Client: The target is a GCN5-related N-acetyltransferase: MTQATLRTARIQLVPLSDDHLDGEVRLDADPEVMRYLGRPRQRAEVEQAHRRRIATALVVPGLGFWAGLVDGSFVGWWILQPPERADQGPVEGQAELGYRLLRRYWRQGLASEGARELIRHGFADLGLHRIFAETMTVNLPSRATMAAVGLDYVRTFHLDVDDPLPGSEHGEVEYATTRQDWLVVGSGRTGVPRANIGWQNQRS

The starting minibinder is: SKAEREDAEIPELLPIQAALYARLEELDAMIDAAGAESPRGRELRREFEPIKVEYYTVVRRLMKLINAGDGRISR

A model of the two together, with the target as the first chain:
């Protein structure tokens, strides 16, 4: 199973590749894009991050980073990736949702549009049973987006980091939803996925 | 350095992950064909389980090594 190309009303979501490196550099150099993430990055740092982003797609088939194109223009990327930390729960059957968009594409509903398609893809096509997202507690715009795409507040927690950003004293938040809850809200008409990240013949 | 050790470990683990995944896919197809509750299906599931545990252990290690940090929502 390889990472799929996906499409929404406005966005073509393609597996992240070397073609998108210049767009990634523009994202990570913008201090407003990085406001809740860290310091803006230099190109050499982004080149290293890019190779690791590409490698994520090799870890669990079907997951990884998607570049978003609107009318052929790179607008940012979205991610479904396996949990990186033990406190996020088991690796099997769940993925972390994230995104990063160029400032000129903010407040146009694009983040939500791409996120909804990745949530649909994760539950309907990949057989995930849980999707979660994390951000700083004070990142109110992103919390609104998480809620709008159907993720519910789960917890506030603290990460032990060496150089905390302003506002991180209020902690981080996790939002999540399950496939069962998504099916109820989303009409409940999606069948059991045939291709999925988990294996169908397991006893629960 | 730590970064150098981690970079060296990723290319060692990726083929291991791929082989475990491929074996799990093969076993899953065999279980489906035999019927999961048949005597053969149950035998195959006993083989499947420890391989699945190893697979997810390797996946967790790979994610820690890759450490993209990019899963957090930016804005």
């Amino acid at each position: 199973m390889t990472q799929a190309t996906l499409r929404t009303a406005r966005i073509q979501l393609v597996p992240l590749s070397d073609d998108h490196l210049d767009g990634e550099v523009r994202l990570d150099a913008d201090p407003e894009v990085m406001r809740y993430l860290g310091r803006p990055r230099q190109r050499a740092e982004v080149e290293q991050a890019h190779r690791r982003r590409i490698a994520t797609a090799l870890v669990v088939p079907g997951l990884g980073f998607w570049a978003g194109l609107v009318d052929g223009s790179f607008v940012g990327w979205w991610i479904l990736q396996p949990p990186e930390r033990a406190d996020q729960g088991p690796v099997e059957g769940q993925a972390e949702l994230g995104y990063r968009l160029l400032r000129r594409y903010w407040r146009q509903g694009l983040a939500s549009e791409g996120a909804r398609e990745l949530i649909r893809h994760g539950f309907a096509d990949l057989g995930l049973h849980r999707i979660f997202a994390e951000t700083m507690t004070v990142n109110l715009p992103s919390r609104a987006t998480m809620a709008a795409v159907g993720l519910d507040y789960v917890r506030t927690f603290h990460l032990d980091v060496d150089d905390p950003l302003p506002g991180s004293e209020h902690g981080e938040v996790e939002y999540a939803t399950t496939r069962q809850d998504w099916l109820v809200v989303g009409s409940g008409r999606t069948g059991v996925p045939r291709a999925n990240i988990g294996w169908q013949n397991q006893r629960s | 350095s730590k970064a150098e050790r981690e970079d060296a470990e990723i290319p060692e683990l990726l083929p291991i992950q791929a082989a475990l995944y491929a074996r799990l896919e093969e076993l899953d197809a065999m279980i489906d064909a035999a019927g999961a509750e048949s005597p053969r299906g149950r035998e195959l599931r006993r083989e499947f389980e420890p391989i699945k545990v190893e697979y997810y252990t390797v996946v967790r290690r790979l994610m820690k090594l890759i450490n993209a940090g990019d899963g957090r929502i930016s804005r």

Consultant: Nothing here is measured in a lab; structures and effects alike are computed predictions.

Client: Binder Y56, in helix 2, rests against target V91, E92 and W199. Does Y56F hurt or help binding?

Consultant: Neither, by prediction. Phenylalanine keeps those partners and adds target Q200, suggesting that the hydroxyl is dispensable. The starting sequence remains the working design.

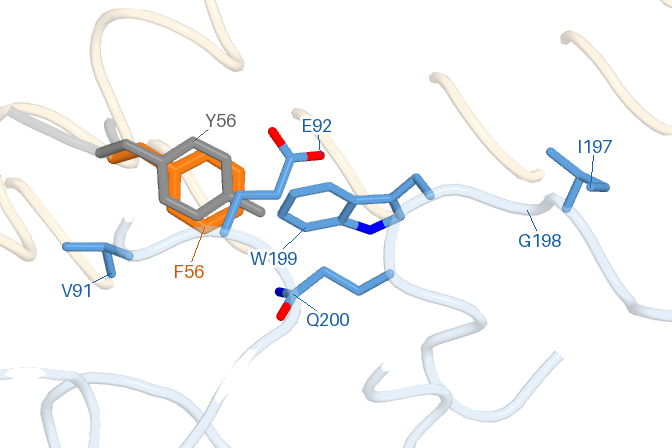
Y56F near target V91, E92 and W199, with the old side chain gray, the new one orange and target residues blue. Throughout, dashed lines are the polar contacts of just the one model drawn; a bond that most other predictions lack is treated as absent in the text.

Client: L24, in helix 1, lies against target W199. Is L24K expected to increase affinity?

Consultant: No change is expected. Lysine finds no steady partner, and binder Y21, E25 and D28 also lose contact with W199, so this patch may contribute little.

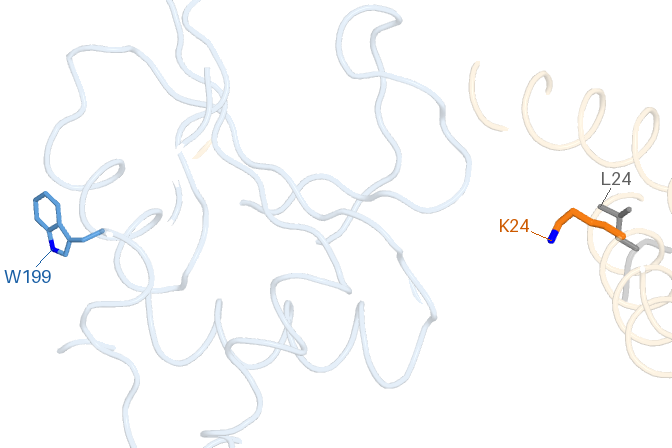
L24K beside target W199.

Client: Q17 in helix 1 hydrogen-bonds to the backbone of target V59. The binder's own V59, in helix 2, meets target V59, V60, P82 and V91, while R75, in the tail loop, contacts target W106 and S142. With Q17Y, V59W and R75L, is binding tighter, looser or the same?

Consultant: Far looser, as predicted, so they are dropped. No reliable bound arrangement emerges. Tryptophan may crowd its site, but no single mutation can be blamed.

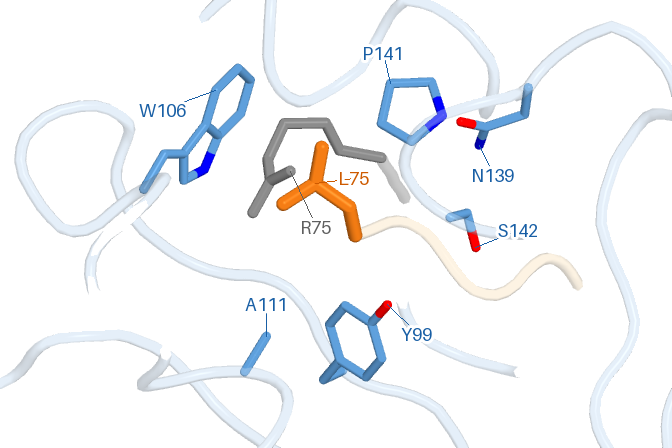
R75L with target W106, P141 and S142.

Client: I66, ending helix 2, touches target R52 and A55. Does I66L hurt or help?

Consultant: It helps predicted binding and joins the working design. Leucine keeps both partners, while binder Y55 gains a hydrogen bond to the backbone of target V59. Moving the side chain's branch outward may let the helix settle better.

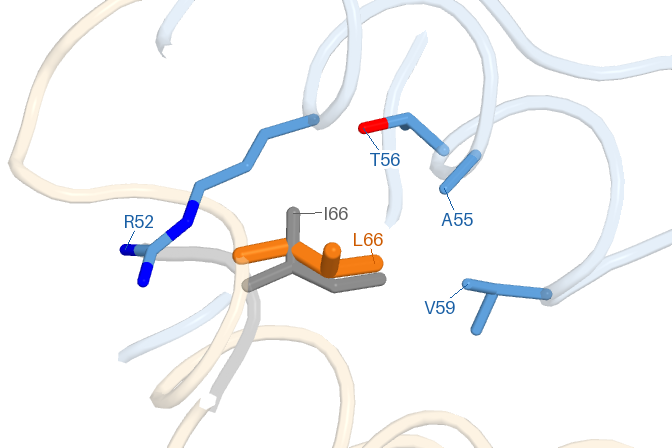
I66L with target R52, A55, T56 and V59.

Client: Beyond that leucine, tail residue I73 nestles among target G98, Y99, A133, S142 and M146, and R75 lies against target Y36, W106 and P141. Should L66Q, I73F and R75W increase affinity?

Consultant: No, a large decrease is expected, and they are discarded. Glutamine hydrogen-bonds to target T56, phenylalanine only grazes target L37, and tryptophan moves onto Y99. The larger rings may displace the tail, though a polar residue at 66 could also cost.

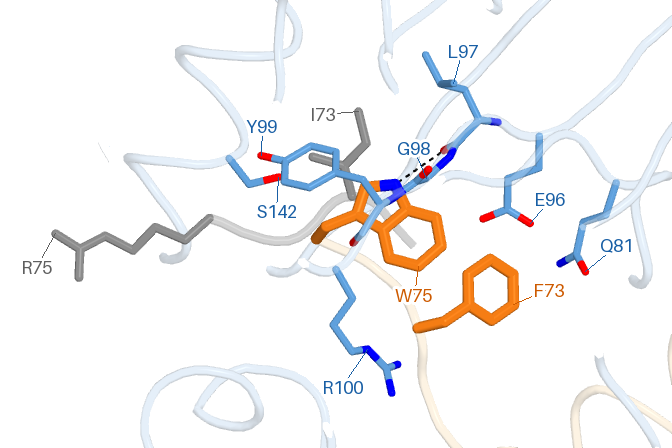
I73F and R75W near target G98, Y99 and R100, with the old binder overlaid on the new pose.

Client: Y21, in helix 1, touches target P61 and W199 and hydrogen-bonds to Q200. What is the verdict on Y21F?

Consultant: Predicted binding is the same. The hydrogen bond goes, but the ring meets target P61, N196 and W199, which apparently suffices.

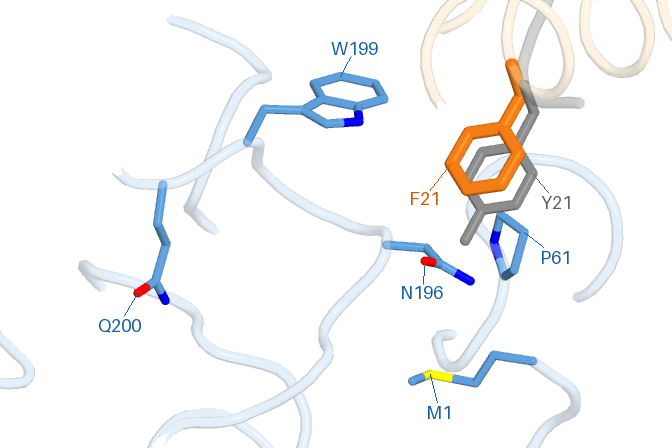
Y21F with target P61, N196, W199 and Q200.

Client: Binder I73 fills the pocket by target Y99 and M146, and its backbone bonds to target T135. Does I73P hurt or help?

Consultant: Neither, in the prediction, although proline has no lasting contact. New hydrogen bonds from binder N67 and D70 to target E84 and R41 might compensate.

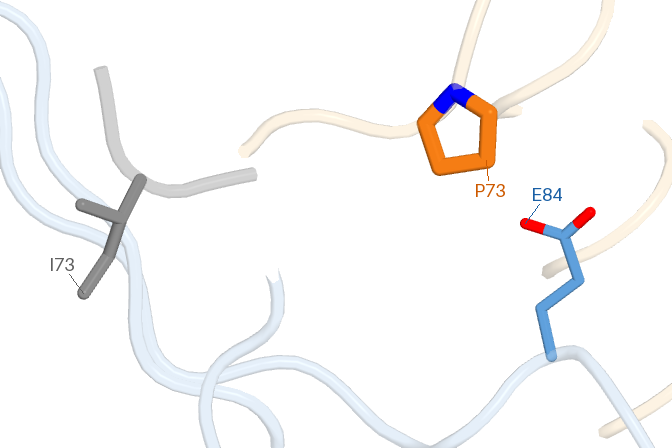
I73P and target E84, with the old binder overlaid on the new pose.

Client: A68, early in the tail, has no steady partner. Is A68K expected to raise affinity?

Consultant: No, it should stay about level. Lysine only brushes target R52, probably too lightly for their like charges to matter.

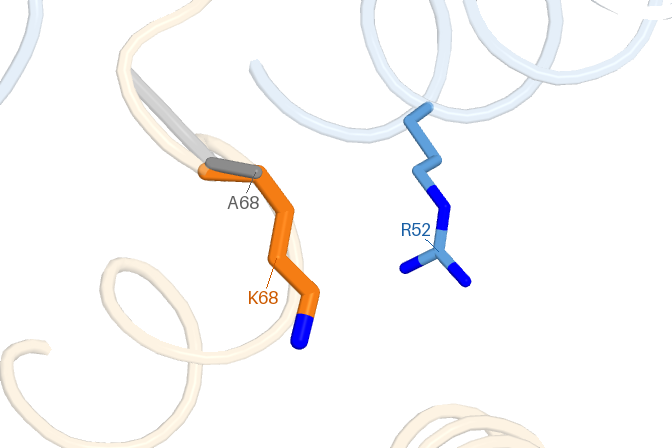
A68K beside target R52.

Client: Back in the pocket by target Y99 and M146, does I73V make binding tighter, looser or the same?

Consultant: The same, as modelled. Valine is one carbon smaller but retains most of the hydrophobic contacts.

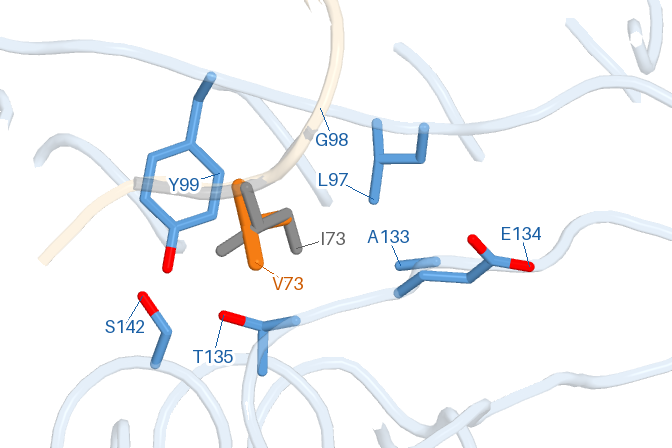
I73V among target G98, Y99, T135 and S142.

Client: D70, in the tail, forms salt bridges with target R41, R53 and R100. Does D70M hurt or help?

Consultant: Neither is predicted. Methionine gives up the bridges and merely skims target A49, R52 and R53. Their net value may be small, since pairing charges means stripping away water.

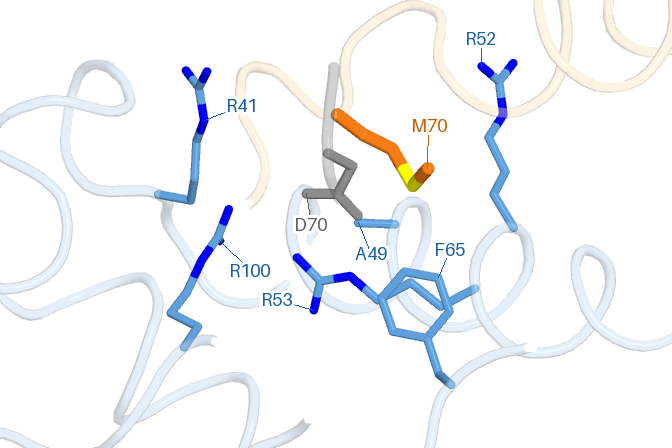
D70M with target R41, R52, R53 and R100.

Client: K64, in helix 2, grazes target E84. I73 occupies its pocket, and neighboring S74 touches target L37 and R100 and hydrogen-bonds to Y99 and S142. Should K64R, I73P and S74A increase affinity?

Consultant: No change is expected. Arginine still grazes E84, while proline and alanine make only glancing contacts. New hydrogen bonds to target E84 and R41 may offset that. The working design still carries only I66L.

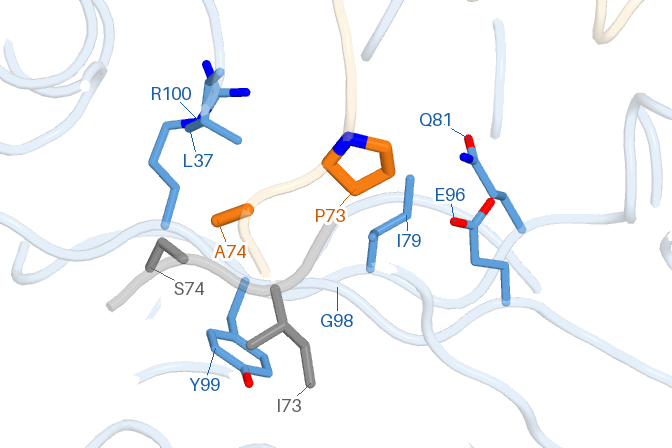
I73P and S74A near target L37, G98 and Y99, with the old binder overlaid on the new pose.

Client: Binder L24 touches target W199, binder V59 sits by target P82 and V91, and tail residue G71 brushes target strand residues including W77 and I79. Your verdict on L24Y, V59Y and G71W?

Consultant: Looser, by prediction, so they are left out. The binder shifts: Y24 meets target E92, Y59 bonds to the backbone of target P82 and P83, and W71 reaches target V161. Several contacts with W199 disappear. Added bulk plausibly forces the move, but the culprit is unclear.

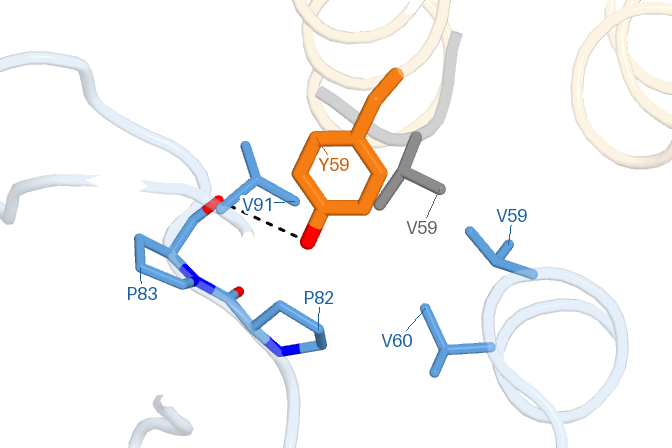
Binder V59Y with target V59, P82, P83 and V91.

Client: Q17 bonds to the backbone of target V59, A68 lacks a steady partner, and S74 holds target Y99 through both backbone and hydroxyl. Do Q17A, A68K and S74A hurt or help?

Consultant: They help predicted binding, and all enter the working design. A17 and K68 hardly reach the target. A74 keeps the backbone bond to Y99 and adds one to target N139, while binder D32 gains a salt bridge with target R203. The lost side-chain bonds seem dispensable, but the credit belongs to the set; A68K alone makes no evident difference.

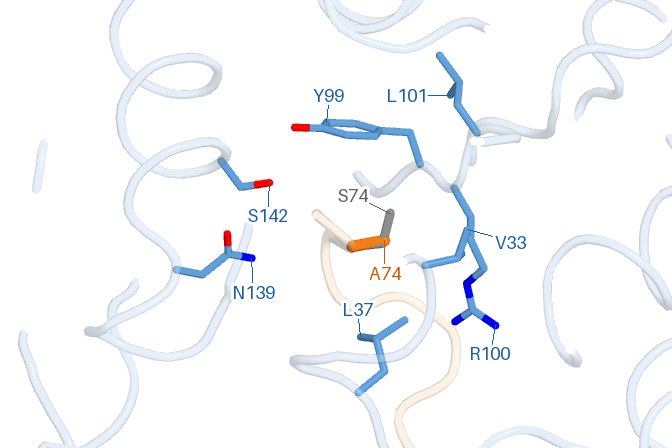
S74A with target Y99, R100, N139 and S142.

Client: Binder Y21 now touches target P61 and W199 and hydrogen-bonds to N196. Is Y21W expected to increase affinity?

Consultant: No change is expected. Tryptophan keeps P61 and W199 but loses N196, so any of these aromatic rings seems adequate.

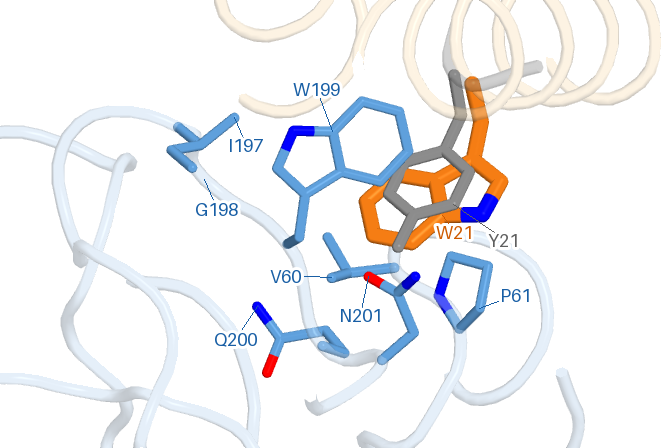
Y21W with target P61 and W199.

Client: Binder Y56 now rests on target V91 and E92. Is Y56F tighter, looser or the same in this background?

Consultant: The same, as computed. It adds target W199 and Q200, again suggesting that extra contact there earns little.

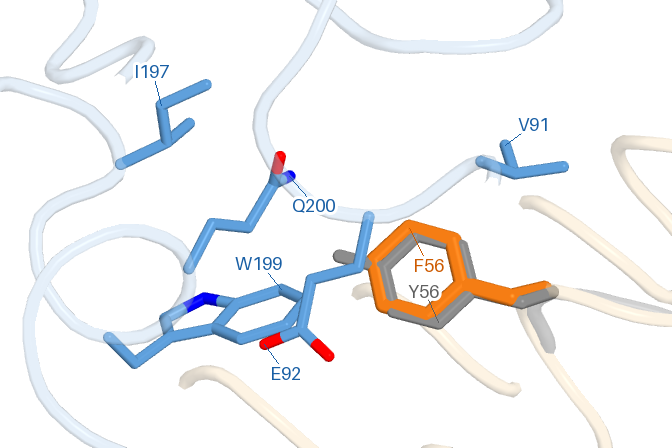
Y56F with target V91, E92, W199 and Q200.

Client: Binder I73, still in its pocket, now has backbone bonds to target E134 and T135. Does I73P hurt or help here?

Consultant: Neither, by prediction. Proline, which cannot donate a backbone hydrogen bond, moves to target E96. The preceding tail gains bonds to target R41 and R52, perhaps an equally good arrangement.

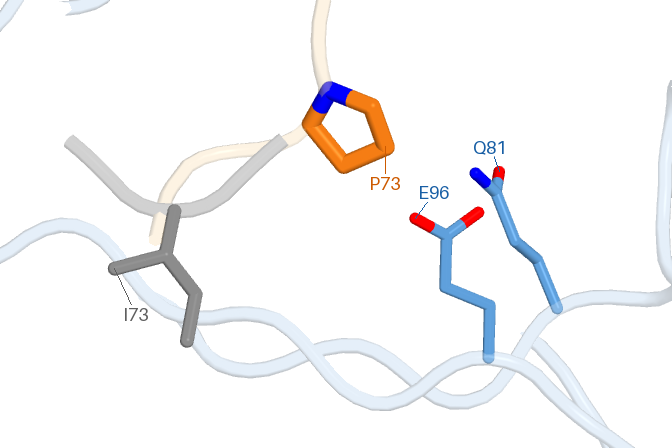
I73P near target Q81 and E96, with the old binder overlaid on the new pose.

Client: M63, in helix 2, contacts target T56, V59, Q81, P82 and E84. Should M63I raise affinity?

Consultant: No, it is expected to hold steady. The shorter isoleucine retains target V59, P82 and E84, which appears to be enough.

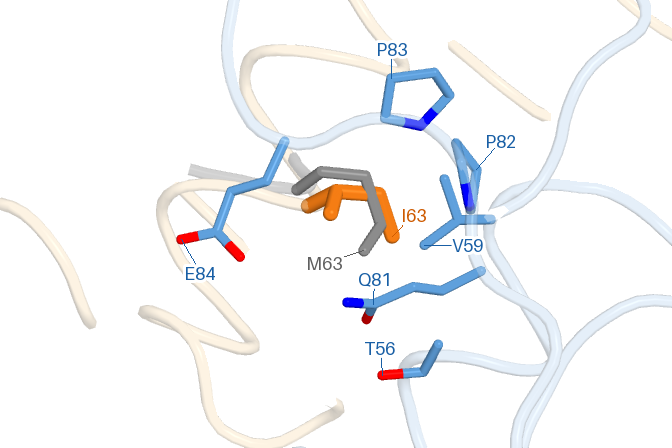
M63I among target T56, V59, P82 and E84.

Client: Binder D70 still pairs with target R41, R53 and R100. What is the verdict on D70V?

Consultant: The same predicted binding. Valine just brushes target R52, and the tail rearranges, with binder R72 reaching target L37 and R100. As with methionine, other contacts may replace the salt bridges.

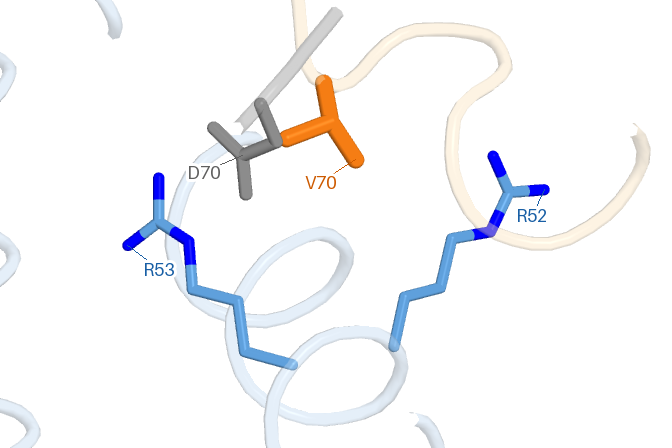
D70V near target R52 and R53, with the old binder overlaid on the new pose.

Client: Which design comes out best overall?

Consultant: The one carrying Q17A, I66L, A68K and S74A, predicted to bind far better than the start: SKAEREDAEIPELLPIAAALYARLEELDAMIDAAGAESPRGRELRREFEPIKVEYYTVVRRLMKLLNKGDGRIAR

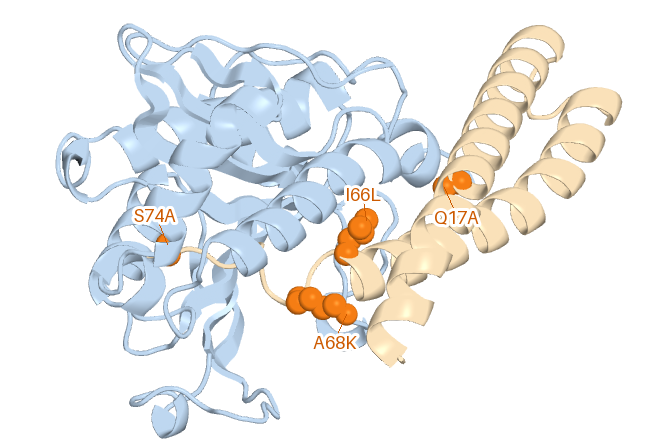
The final complex, with the target pale blue, the binder pale orange and side chains that differ from the start as orange spheres.

Client: What does this target want from a binder?

Consultant: The predictions favor a helix 2 face of medium-sized hydrophobic residues. Binder V59, L62 and M63 gather around target V59, with isoleucine tolerated at 63. Leucine over isoleucine at 66 is the only gain traced to one mutation. Binder Y55 and R60 bond to the target's backbone, and D7, D28, D32 and K52 form salt bridges, though none of these is tested by mutation.

Aromatic rings serve at binder 21 and 56 without needing hydroxyls. Alanines at 17 and 74 with lysine at 68 are favored as a set. The tail pairs with the backbone of target Y99 and E134, yet seems adaptable: 70 need not be acidic, and 73 accepts valine or proline.

The predictions disfavor combinations that put large aromatics at binder 59, 71, 73 or 75, one of which also makes 66 polar. Those mutations appear only in groups, so the warning applies to the combinations.